Redesigning a nanobody against a bacterial deaminase domain protein

The target is a bacterial CMP/dCMP-type deaminase domain-containing protein.

Target sequence: MPKGDDGVEKEKLFYRMLDVIEGDIVPLTARGVAIGCKVFGAAVLRRDDLSLVVAGTNHEAFSPLWHGEVYTIKLFYELQGHPDPSECLFLSTHEPCSMCISALAWAGFRDIYYFFGYEQTQDDFNIPHDLRMLREVFGCVSPTKENMYYTSRSLLDIAQGLPEPEKAEGRIAKIRETYAGLSAVYQAGEKKMVLK

Starting nanobody, numbered sequentially along the chain: QVQLVESGGGLVQAGGSLTLSCVASGRTFSRLVVGWFRQAPGKEREFVAAIWVPLNVTNYADSVKGRFTISRDDAKNTVYLQMNSLKPEETAVYYCAAVEVDASSGAFSNMDYWGQGTQVTVSS

A model of the two together, with the target as the first chain:
């Protein structure tokens, strides 16, 4: 096993996850937005070769529980012969809410990555409702990022430690533009949500 | 800046069709989300349809799905709203609106640019 070249492994993982966002998640999300679903999506990758196991997107037009993460977990467990979650990486486009992070822990996913953090999504979606649930139901300000169940890591933080940060910034800017456009189309439309 | 000019409104009988046009002037058409909104007298302005030009992603109000189609012509910097099977309750002033999408935050704000509107009257 190659020793200690974590920068190269982090770089490969980072760009692979951006490729999955752009190539596998965004097309699903674009279809979901057209029928009133939010912009949140997710994917499961195999740890050993970063191959895609499944991708999914928000289906809240059909059920308030079908956040991108929960729906993707559903798809994962419906696959015949799916790998053990401990052999996988979980990618979320947006930092999981209290419901979704609990579902990920319950489902056995230990390595979680996300692109947009709470700060980047706070004004556009139901983040204030999640923050209230964290305080009122769980008695906390936010879920921890590292604990006995999982580690949750920001792709934007990983990007800052990569060689050639200008290259990473170009890819990040493209994804931000894509999600700004998807979000604007969603926000302009009627929202079919049960949430408050 | 972006300027939006609507056209194509008019009087039509129930069940009829109209095509609205929205010409966007400015250098940023390829980065716009363009939407159609309508406002009947005494009512709040409501969403009809939107398109994000770069990926051709659309969204429609439930009340118009299957009857209205939003589309674009990039060569003319124009967004169209094809309205079929029109109902009398769809009588309203129809506005074209837009927001320029950039990479700065990934967040959406309200529409920044609005046209002056075009009247659509659907007679029963």
């Amino acid at each position: 096993m190659p020793k200690g070249d974590d920068g190269v492994e982090k770089e490969k993982l980072f760009y692979r996850m951006l490729d999955v966002i752009e190539g596998d998640i965004v097309p699903l999300t674009a279809r979901g937005v057209a029928i009133g679903c939010k912009v949140f999506g997710a994917a499961v990758l195999r740890r050993d070769d970063l191959s895609l196991v499944v991708a999914g997107t928000n289906h809240e037009a059909f059920s308030p529980l079908w956040h991108g993460e929960v729906y993707t977990i559903k798809l994962f467990y419906e696959l015949q012969g799916h790998p053990d979650p401990s052999e996988c990486l979980f990618l979320s486009t947006h930092e999981p809410c209290s419901m979704c992070i609990s579902a990920l822990a319950w489902a056995g996913f230990r390595d979680i990555y996300y692109f947009f953090g709470y700060e980047q999504t706070q004004d556009d979606f139901n983040i204030p409702h999640d923050l209230r649930m964290l305080r009122e139901v769980f008695g906390c300000v936010s879920p921890t990022k590292e604990n006995m169940y999982y580690t949750s890591r920001s792709l934007l933080d990983i990007a800052q430690g990569l060689p050639e940060p200008e290259k990473a910034e170009g890819r990040i800017a493209k994804i931000r533009e894509t999600y700004a456009g998807l979000s604007a189309v969603y926000q302009a439309g009627e929202k079919k949500m049960v949430l408050k | 800046q972006v300027q939006l000019v609507e056209s194509g409104g008019g009087l039509v009988q129930a069940g009829g069709s109209l095509t609205l046009s929205c010409v966007a002037s400015g250098r940023t058409f390829s980065r716009l989300v363009v939407g159609w909104f309508r406002q009947a007298p005494g009512k709040e302005r409501e969403f009809v349809a939107a398109i994000w030009v770069p990926l051709n992603v659309t969204n429609y109000a439930d009340s118009v799905k299957g009857r209205f189609t939003i589309s674009r012509d990039d060569a003319k910097n124009t967004v169209y709203l094809q309205m079929n099977s029109l109902k009398p309750e769809e009588t309203a002033v129809y506005y074209c609106a837009a927001v320029e999408v950039d990479a700065s935050s990934g967040a959406f704000s309200n529409m920044d640019y609005w046209g002056q509107g075009t009247q659509v009257t659907v007679s029963s």

Every structure here, and every gain, loss or tie in binding, is a computational estimate rather than a measurement.

Trial 1 makes the replacement F108Y in CDR3. The binder's Phe108 rests against the target's Ser183, Ala184 and Gln187, and its backbone hydrogen-bonds to Asp124. With F108Y, the binder appears in the model to bind more tightly, and this becomes the current lead. Tyr108 keeps Ala184 and Gln187 and reaches Asp123, giving up Ser183 and the hydrogen bond. Tyrosine preserves the ring while adding a hydroxyl, which may suit this partly polar surface.

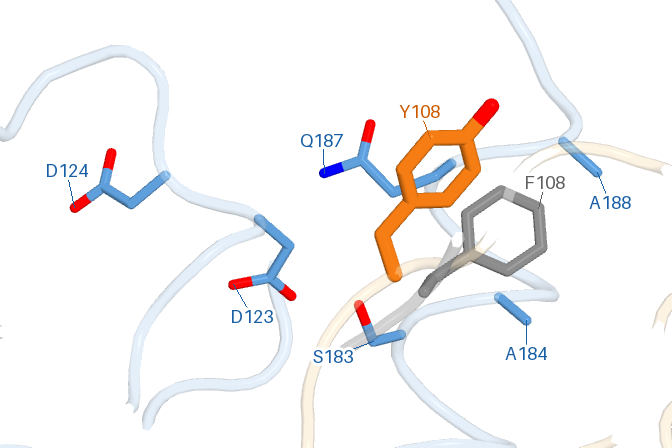
F108Y near the target's Asp123, Ala184 and Gln187, with the old side chain gray, the new one orange and target residues blue. Each close-up shows one of several predicted models, with close polar atoms joined by dashes; the text counts only contacts that most of the models share.

Trial 2 tries D102T/S109V, both in CDR3. Asp102 only grazes the target's Ala180, and Ser109 has no stable contact. The variant is predicted to bind more strongly than the current lead, and both replacements are kept. Val109 settles against the target's Ala184, while Thr102 brushes Glu177 and Ala180. The gain could come from covering a nonpolar spot, from removing a negative charge near Glu177, or from both.

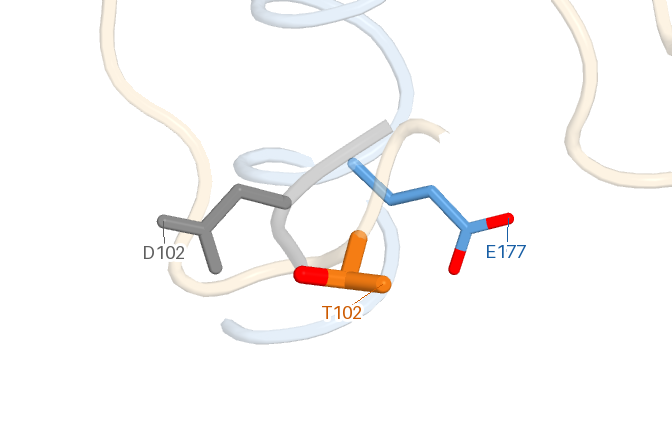
D102T beside the target's Glu177.

Trial 3 combines A50E/N59R/Y108S. In CDR2, Ala50 lightly touches the target's Val185 and Ala188, and Asn59 hydrogen-bonds to the backbone of Val185. Tyr108 lies against the target's Asp123 and Gln187. When these replacements are applied, predicted binding weakens sharply, and the current lead stays. The model finds no reliable binding arrangement. Bringing charges to a nonpolar helix face while removing a ring is plausibly costly, though the effects cannot be separated.

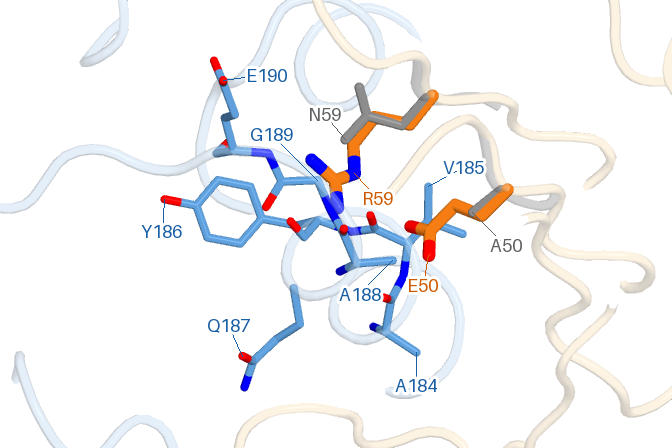
N59R and A50E overlaid on the earlier design's pose, near the target's Val185, Ala188 and Glu190.

Trial 4 tests T58S/N59H in CDR2. Thr58 skims the target's Ala34 and Val185, and Asn59 bonds to the Val185 backbone. Predicted binding strength seems lower than for the current lead, so neither is kept. Ser58 makes the same faint contacts, while His59 bonds instead to the backbone of the target's Val33 and Ala34. New hydrogen bonds need not be a gain: the compact asparagine may fit better, or the methyl group of Thr58 may help support the binder's strand.

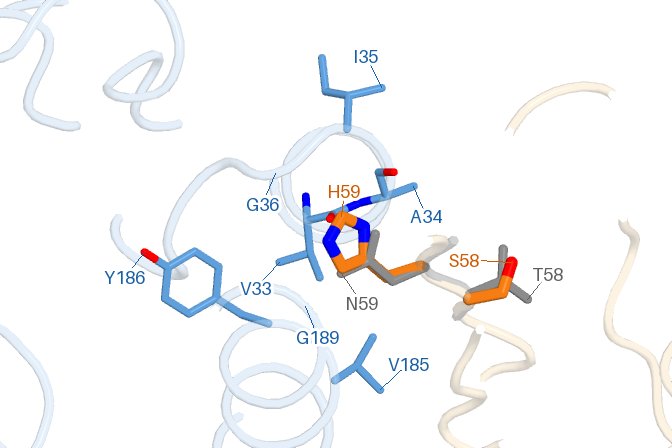
N59H and T58S near the target's Val33, Ala34 and Val185.

Trial 5 introduces W52M/V101I/N110T. Trp52 in CDR2 covers the target's Glu177, Thr178 and Gly181. In CDR3, Val101 sits on the target's Ala180 and Gly181, and Asn110 has no lasting contact. This set is predicted to outperform the current lead and takes its place. Met52 keeps Thr178 and Gly181 and adds Leu182, Ile101 extends to Glu177, and Thr110 stays clear of the target. The binder's Asn59 trades its hydrogen bond for packing. Glycine leaves a hollow on a helix surface, and a flexible methionine paired with a slightly larger branched residue may fill the one at Gly181 more snugly.

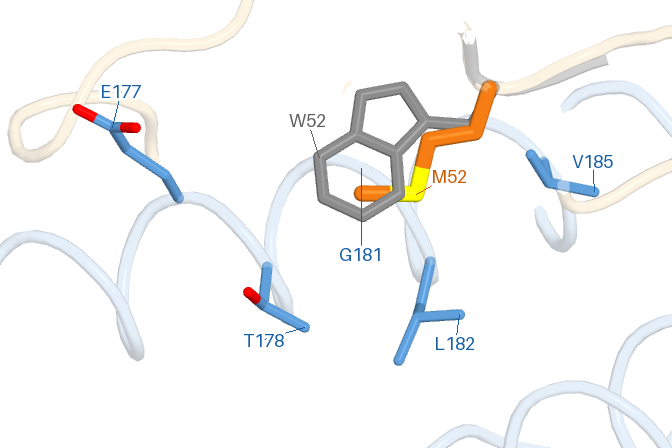
W52M near the target's Thr178, Gly181 and Leu182.

Trial 6 makes the replacement N56G, at a CDR2 position with no steady hold on the target. With N56G, the binder appears in the model to bind less tightly, and the current lead stands. Gly56 makes no contact either, and the scattered gains and losses elsewhere do not explain the result. Glycine may simply leave the loop too flexible.

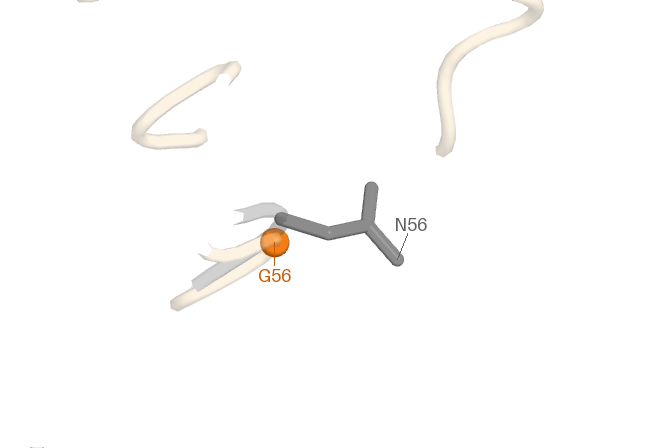
N56G, with no target residue close enough to be drawn.

Trial 7 applies M52D/I101V/A107R. Met52 and Ile101 cover the target helix around Gly181, while Ala107 in CDR3 touches the target's Thr121 and bonds through its backbone to Ser183. The variant is predicted to bind far less strongly than the current lead and is dropped. No dependable complex emerges. Valine served at position 101 in earlier leads, so suspicion falls more on burying an aspartate near the target's Leu182, or on crowding an arginine into an alanine's space.

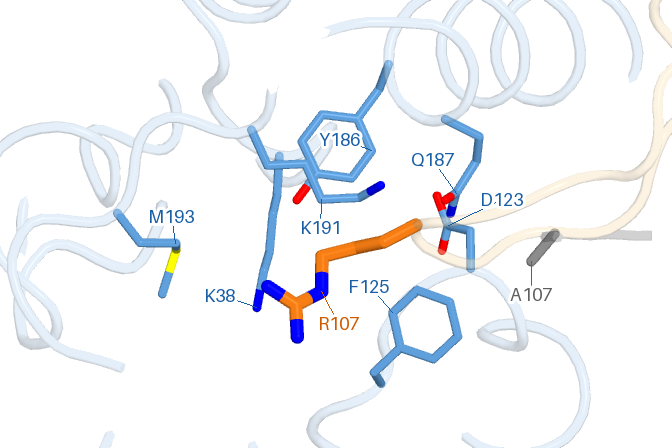
A107R overlaid on the earlier design's pose, near the target's Asp123, Phe125 and Gln187.

Trial 8 brings together A50T/V57P/S105R. Ala50 grazes the target's Ala188, Val57 in CDR2 nestles against Ala30 and Leu182, and Ser105 in CDR3 brushes Ala180. With this set, the modelled association should weaken greatly, so the current lead is retained. The variant has no trustworthy placement on the target. Proline could distort the stretch of CDR2 that touches two target helices, and arginine may be too long for position 105, but neither is tested alone.

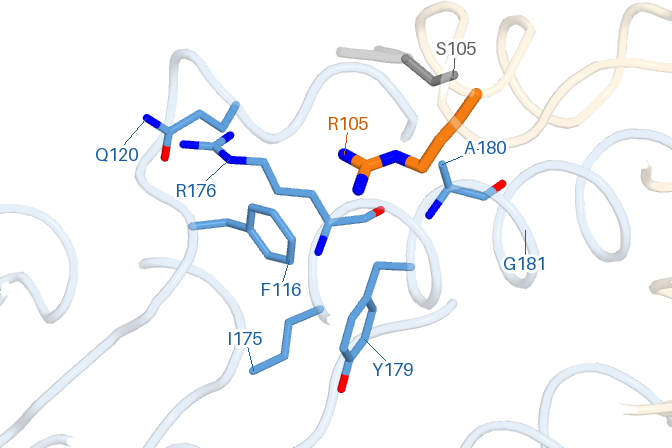
S105R overlaid on the earlier design's pose, near the target's Arg176, Tyr179 and Ala180.

Trial 9 tests V33L/Y108N/M111Y. The binder's Val33, in CDR1, sits against the target's Gly181 and Ala184. Tyr108 leans on the target's Gln187, and Met111 in CDR3 just reaches Ala188. Predicted binding strength seems much lower than for the current lead, and the set is discarded. Leu33 only skims the target's Ala184 and Val185, and neither Asn108 nor Tyr111 holds a contact. Leucine may be the wrong shape for a close fit against the helix, and losing the ring at 108 probably adds to the cost.

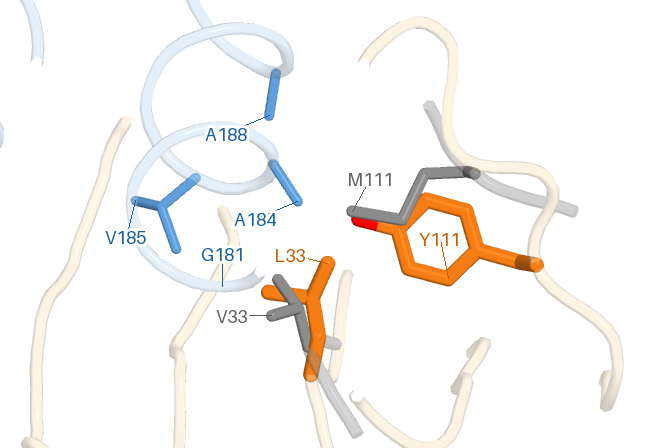
V33L and M111Y near the target's Gly181, Ala184, Val185 and Ala188.

Trial 10 tries M111F alone, replacing the methionine that grazes the target's Ala188. The variant is predicted to roughly match the current lead, which therefore stays. Phe111 lies more fully against Ala188, and the binder's Asn59 regains its bond to the Val185 backbone but loses its packing. The ring seems to be accommodated, with gains and losses perhaps cancelling.

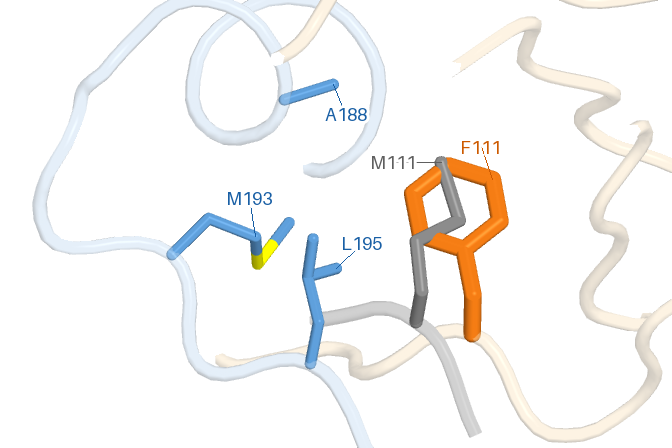
M111F near the target's Ala188, Met193 and Leu195.

Trial 11 makes T58I/I101W/A107Y. Thr58 lightly meets the target's Ala34, Ile101 lies across Glu177, Ala180 and Gly181, and Ala107 contacts Thr121 and Ser183. With these replacements, the binder appears in the model to bind far less tightly, leaving the current lead in place. No credible complex is found. All three side chains grow, and large rings at the closely fitted positions 101 and 107 may hold CDR3 away from the target.

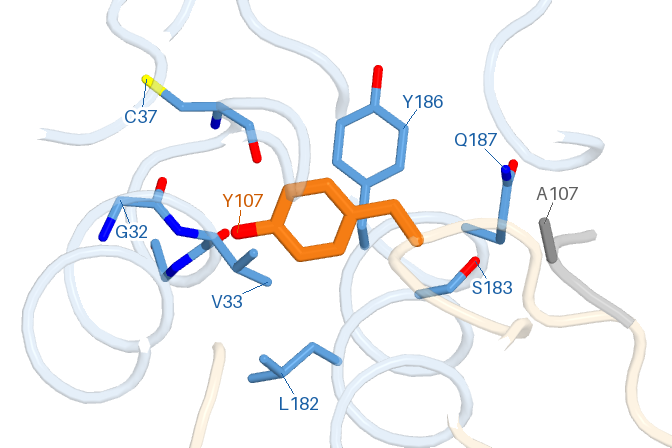
A107Y overlaid on the earlier design's pose, near the target's Ser183, Tyr186 and Gln187.

Trial 12 combines M52S/I101N/A103K. Met52 and Ile101 flank the target's Gly181, and Ala103 in CDR3 rests on the target's Ala173. The variant is predicted to bind much less strongly than the current lead and is not kept. The model cannot place it with confidence. Three nonpolar residues become polar or charged, which probably strips away much of the hydrophobic contact along the helix.

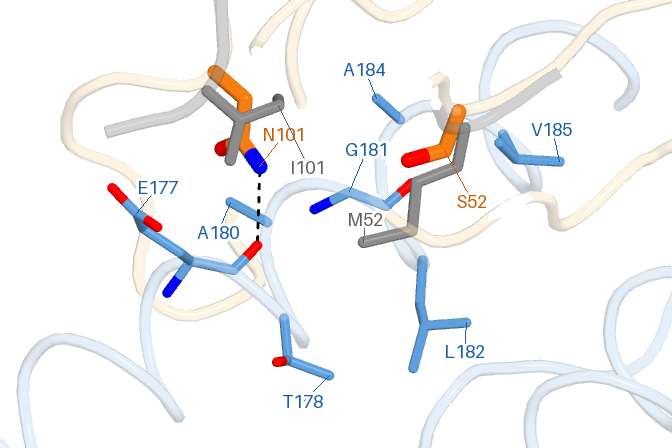
I101N and M52S near the target's Glu177, Gly181 and Leu182.

Trial 13 introduces P54K/S105T/M111F. Pro54 in CDR2 has no stable contact, while Ser105 and Met111 graze the target's Ala180 and Ala188, respectively. When this set is applied, predicted binding strengthens, and the variant becomes the current lead. Lys54 forms a salt bridge with the target's Glu177, Thr105 sits on Ala180, and Phe111 meets Ala188 and Met193. The backbones of the binder's Ala107 and Val109 also bond to Gln187. Because M111F alone was about neutral, the gain probably depends on the charge pairing, the threonine's added methyl group, or their combination with the ring.

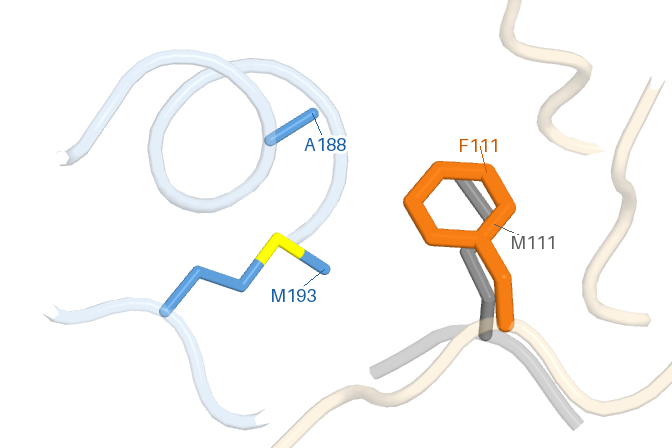
M111F beside the target's Ala188 and Met193.

Trial 14 tests T102Y, where the threonine brushes the target's Glu177 and Ala180. Predicted binding strength seems lower than for the current lead, so threonine remains. Tyr102 makes no steady contact. Losing such light touches explains little, though a bulky ring may suit the loop's shape less well.

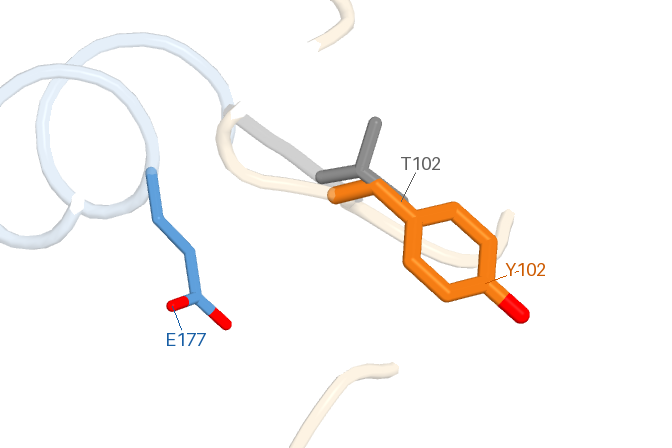
T102Y beside the target's Glu177.

Trial 15 applies M52N/I101V/G106T. Met52 and Ile101 cover the helix around the target's Gly181, and Gly106 in CDR3 just meets the target's Asp124. This set is predicted to fall far short of the current lead and is set aside. No reliable arrangement is found. As in trials 7 and 12, a short polar residue at 52 accompanies a large loss, suggesting a need for nonpolar bulk there, although position 101 also changes each time. Threonine may also resist a turn that glycine allows.

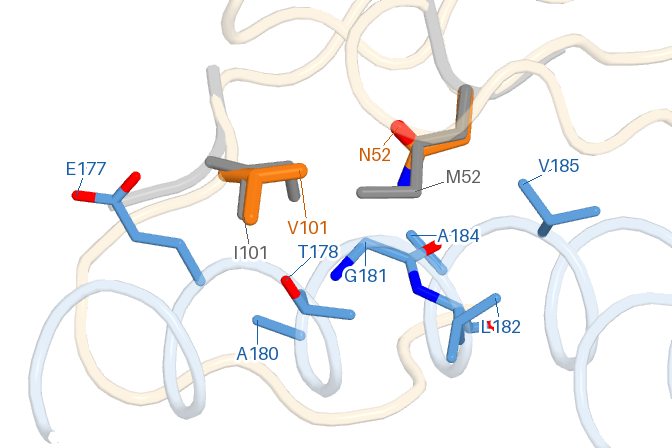
I101V and M52N overlaid on the earlier design's pose, near the target's Thr178, Gly181 and Leu182.

Trial 16 tries A103L/T105K, whose original residues rest on the target's Ala173 and Ala180, respectively. With this pair, the binder appears in the model to bind far less tightly, and the current lead holds. Leu103 keeps Ala173 and adds Glu177, but Lys105 has no stable contact. The lysine may be too long and charged for this spot, echoing the arginine in trial 8, though the larger leucine could also strain the fit.

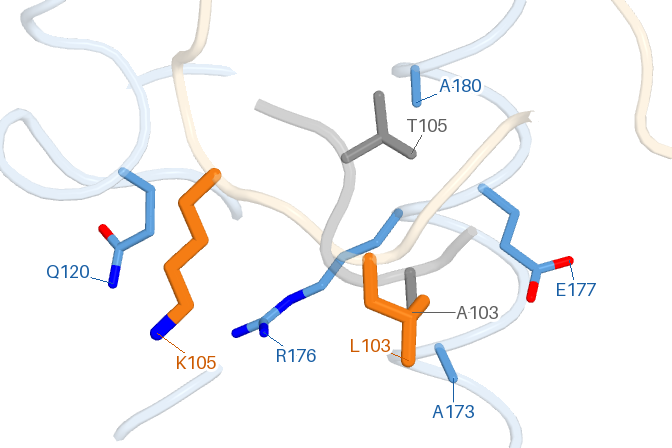
A103L and T105K near the target's Ala173, Arg176, Glu177 and Ala180.

The best design overall comes from trial 13 and carries W52M/P54K/V101I/D102T/S105T/F108Y/S109V/N110T/M111F. It is predicted to bind far better than the starting nanobody, with a confidently modelled interface.

Final sequence: QVQLVESGGGLVQAGGSLTLSCVASGRTFSRLVVGWFRQAPGKEREFVAAIMVKLNVTNYADSVKGRFTISRDDAKNTVYLQMNSLKPEETAVYYCAAVEITASTGAYVTFDYWGQGTQVTVSS

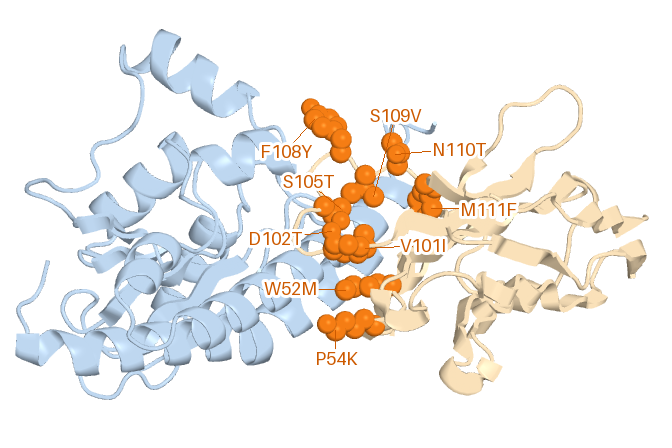
The whole final complex, with the target pale blue, the binder pale orange and the side chains that differ from the start as orange spheres.

The predictions favor a close, mostly nonpolar fit along the target helix from Ala173 to Gly189. At its centre, the binder's Val33, Met52 and Ile101 surround the target's Gly181, and Val57 spans the target's Ala30 and Leu182. Small side chains at binder positions 103, 105 and 109 cover the target's Ala173, Ala180 and Ala184, while framework Phe47 and CDR3 Phe111 meet Ala188. Position 108 does best with an aromatic ring, tyrosine ahead of phenylalanine, although it is not among the main final contacts.

The favored polar contacts are specific: the binder's Lys54 with the target's Glu177, Asn59 with the Val185 backbone, and the backbone of Ala107 and Val109 with Gln187. The predictions argue against short polar residues at 52, large rings or polar groups at 101, long charged side chains at 105, and bulk at 107. Those warnings come from combined replacements, so they are less certain than the individually tested cautions against glycine at 56 and tyrosine at 102.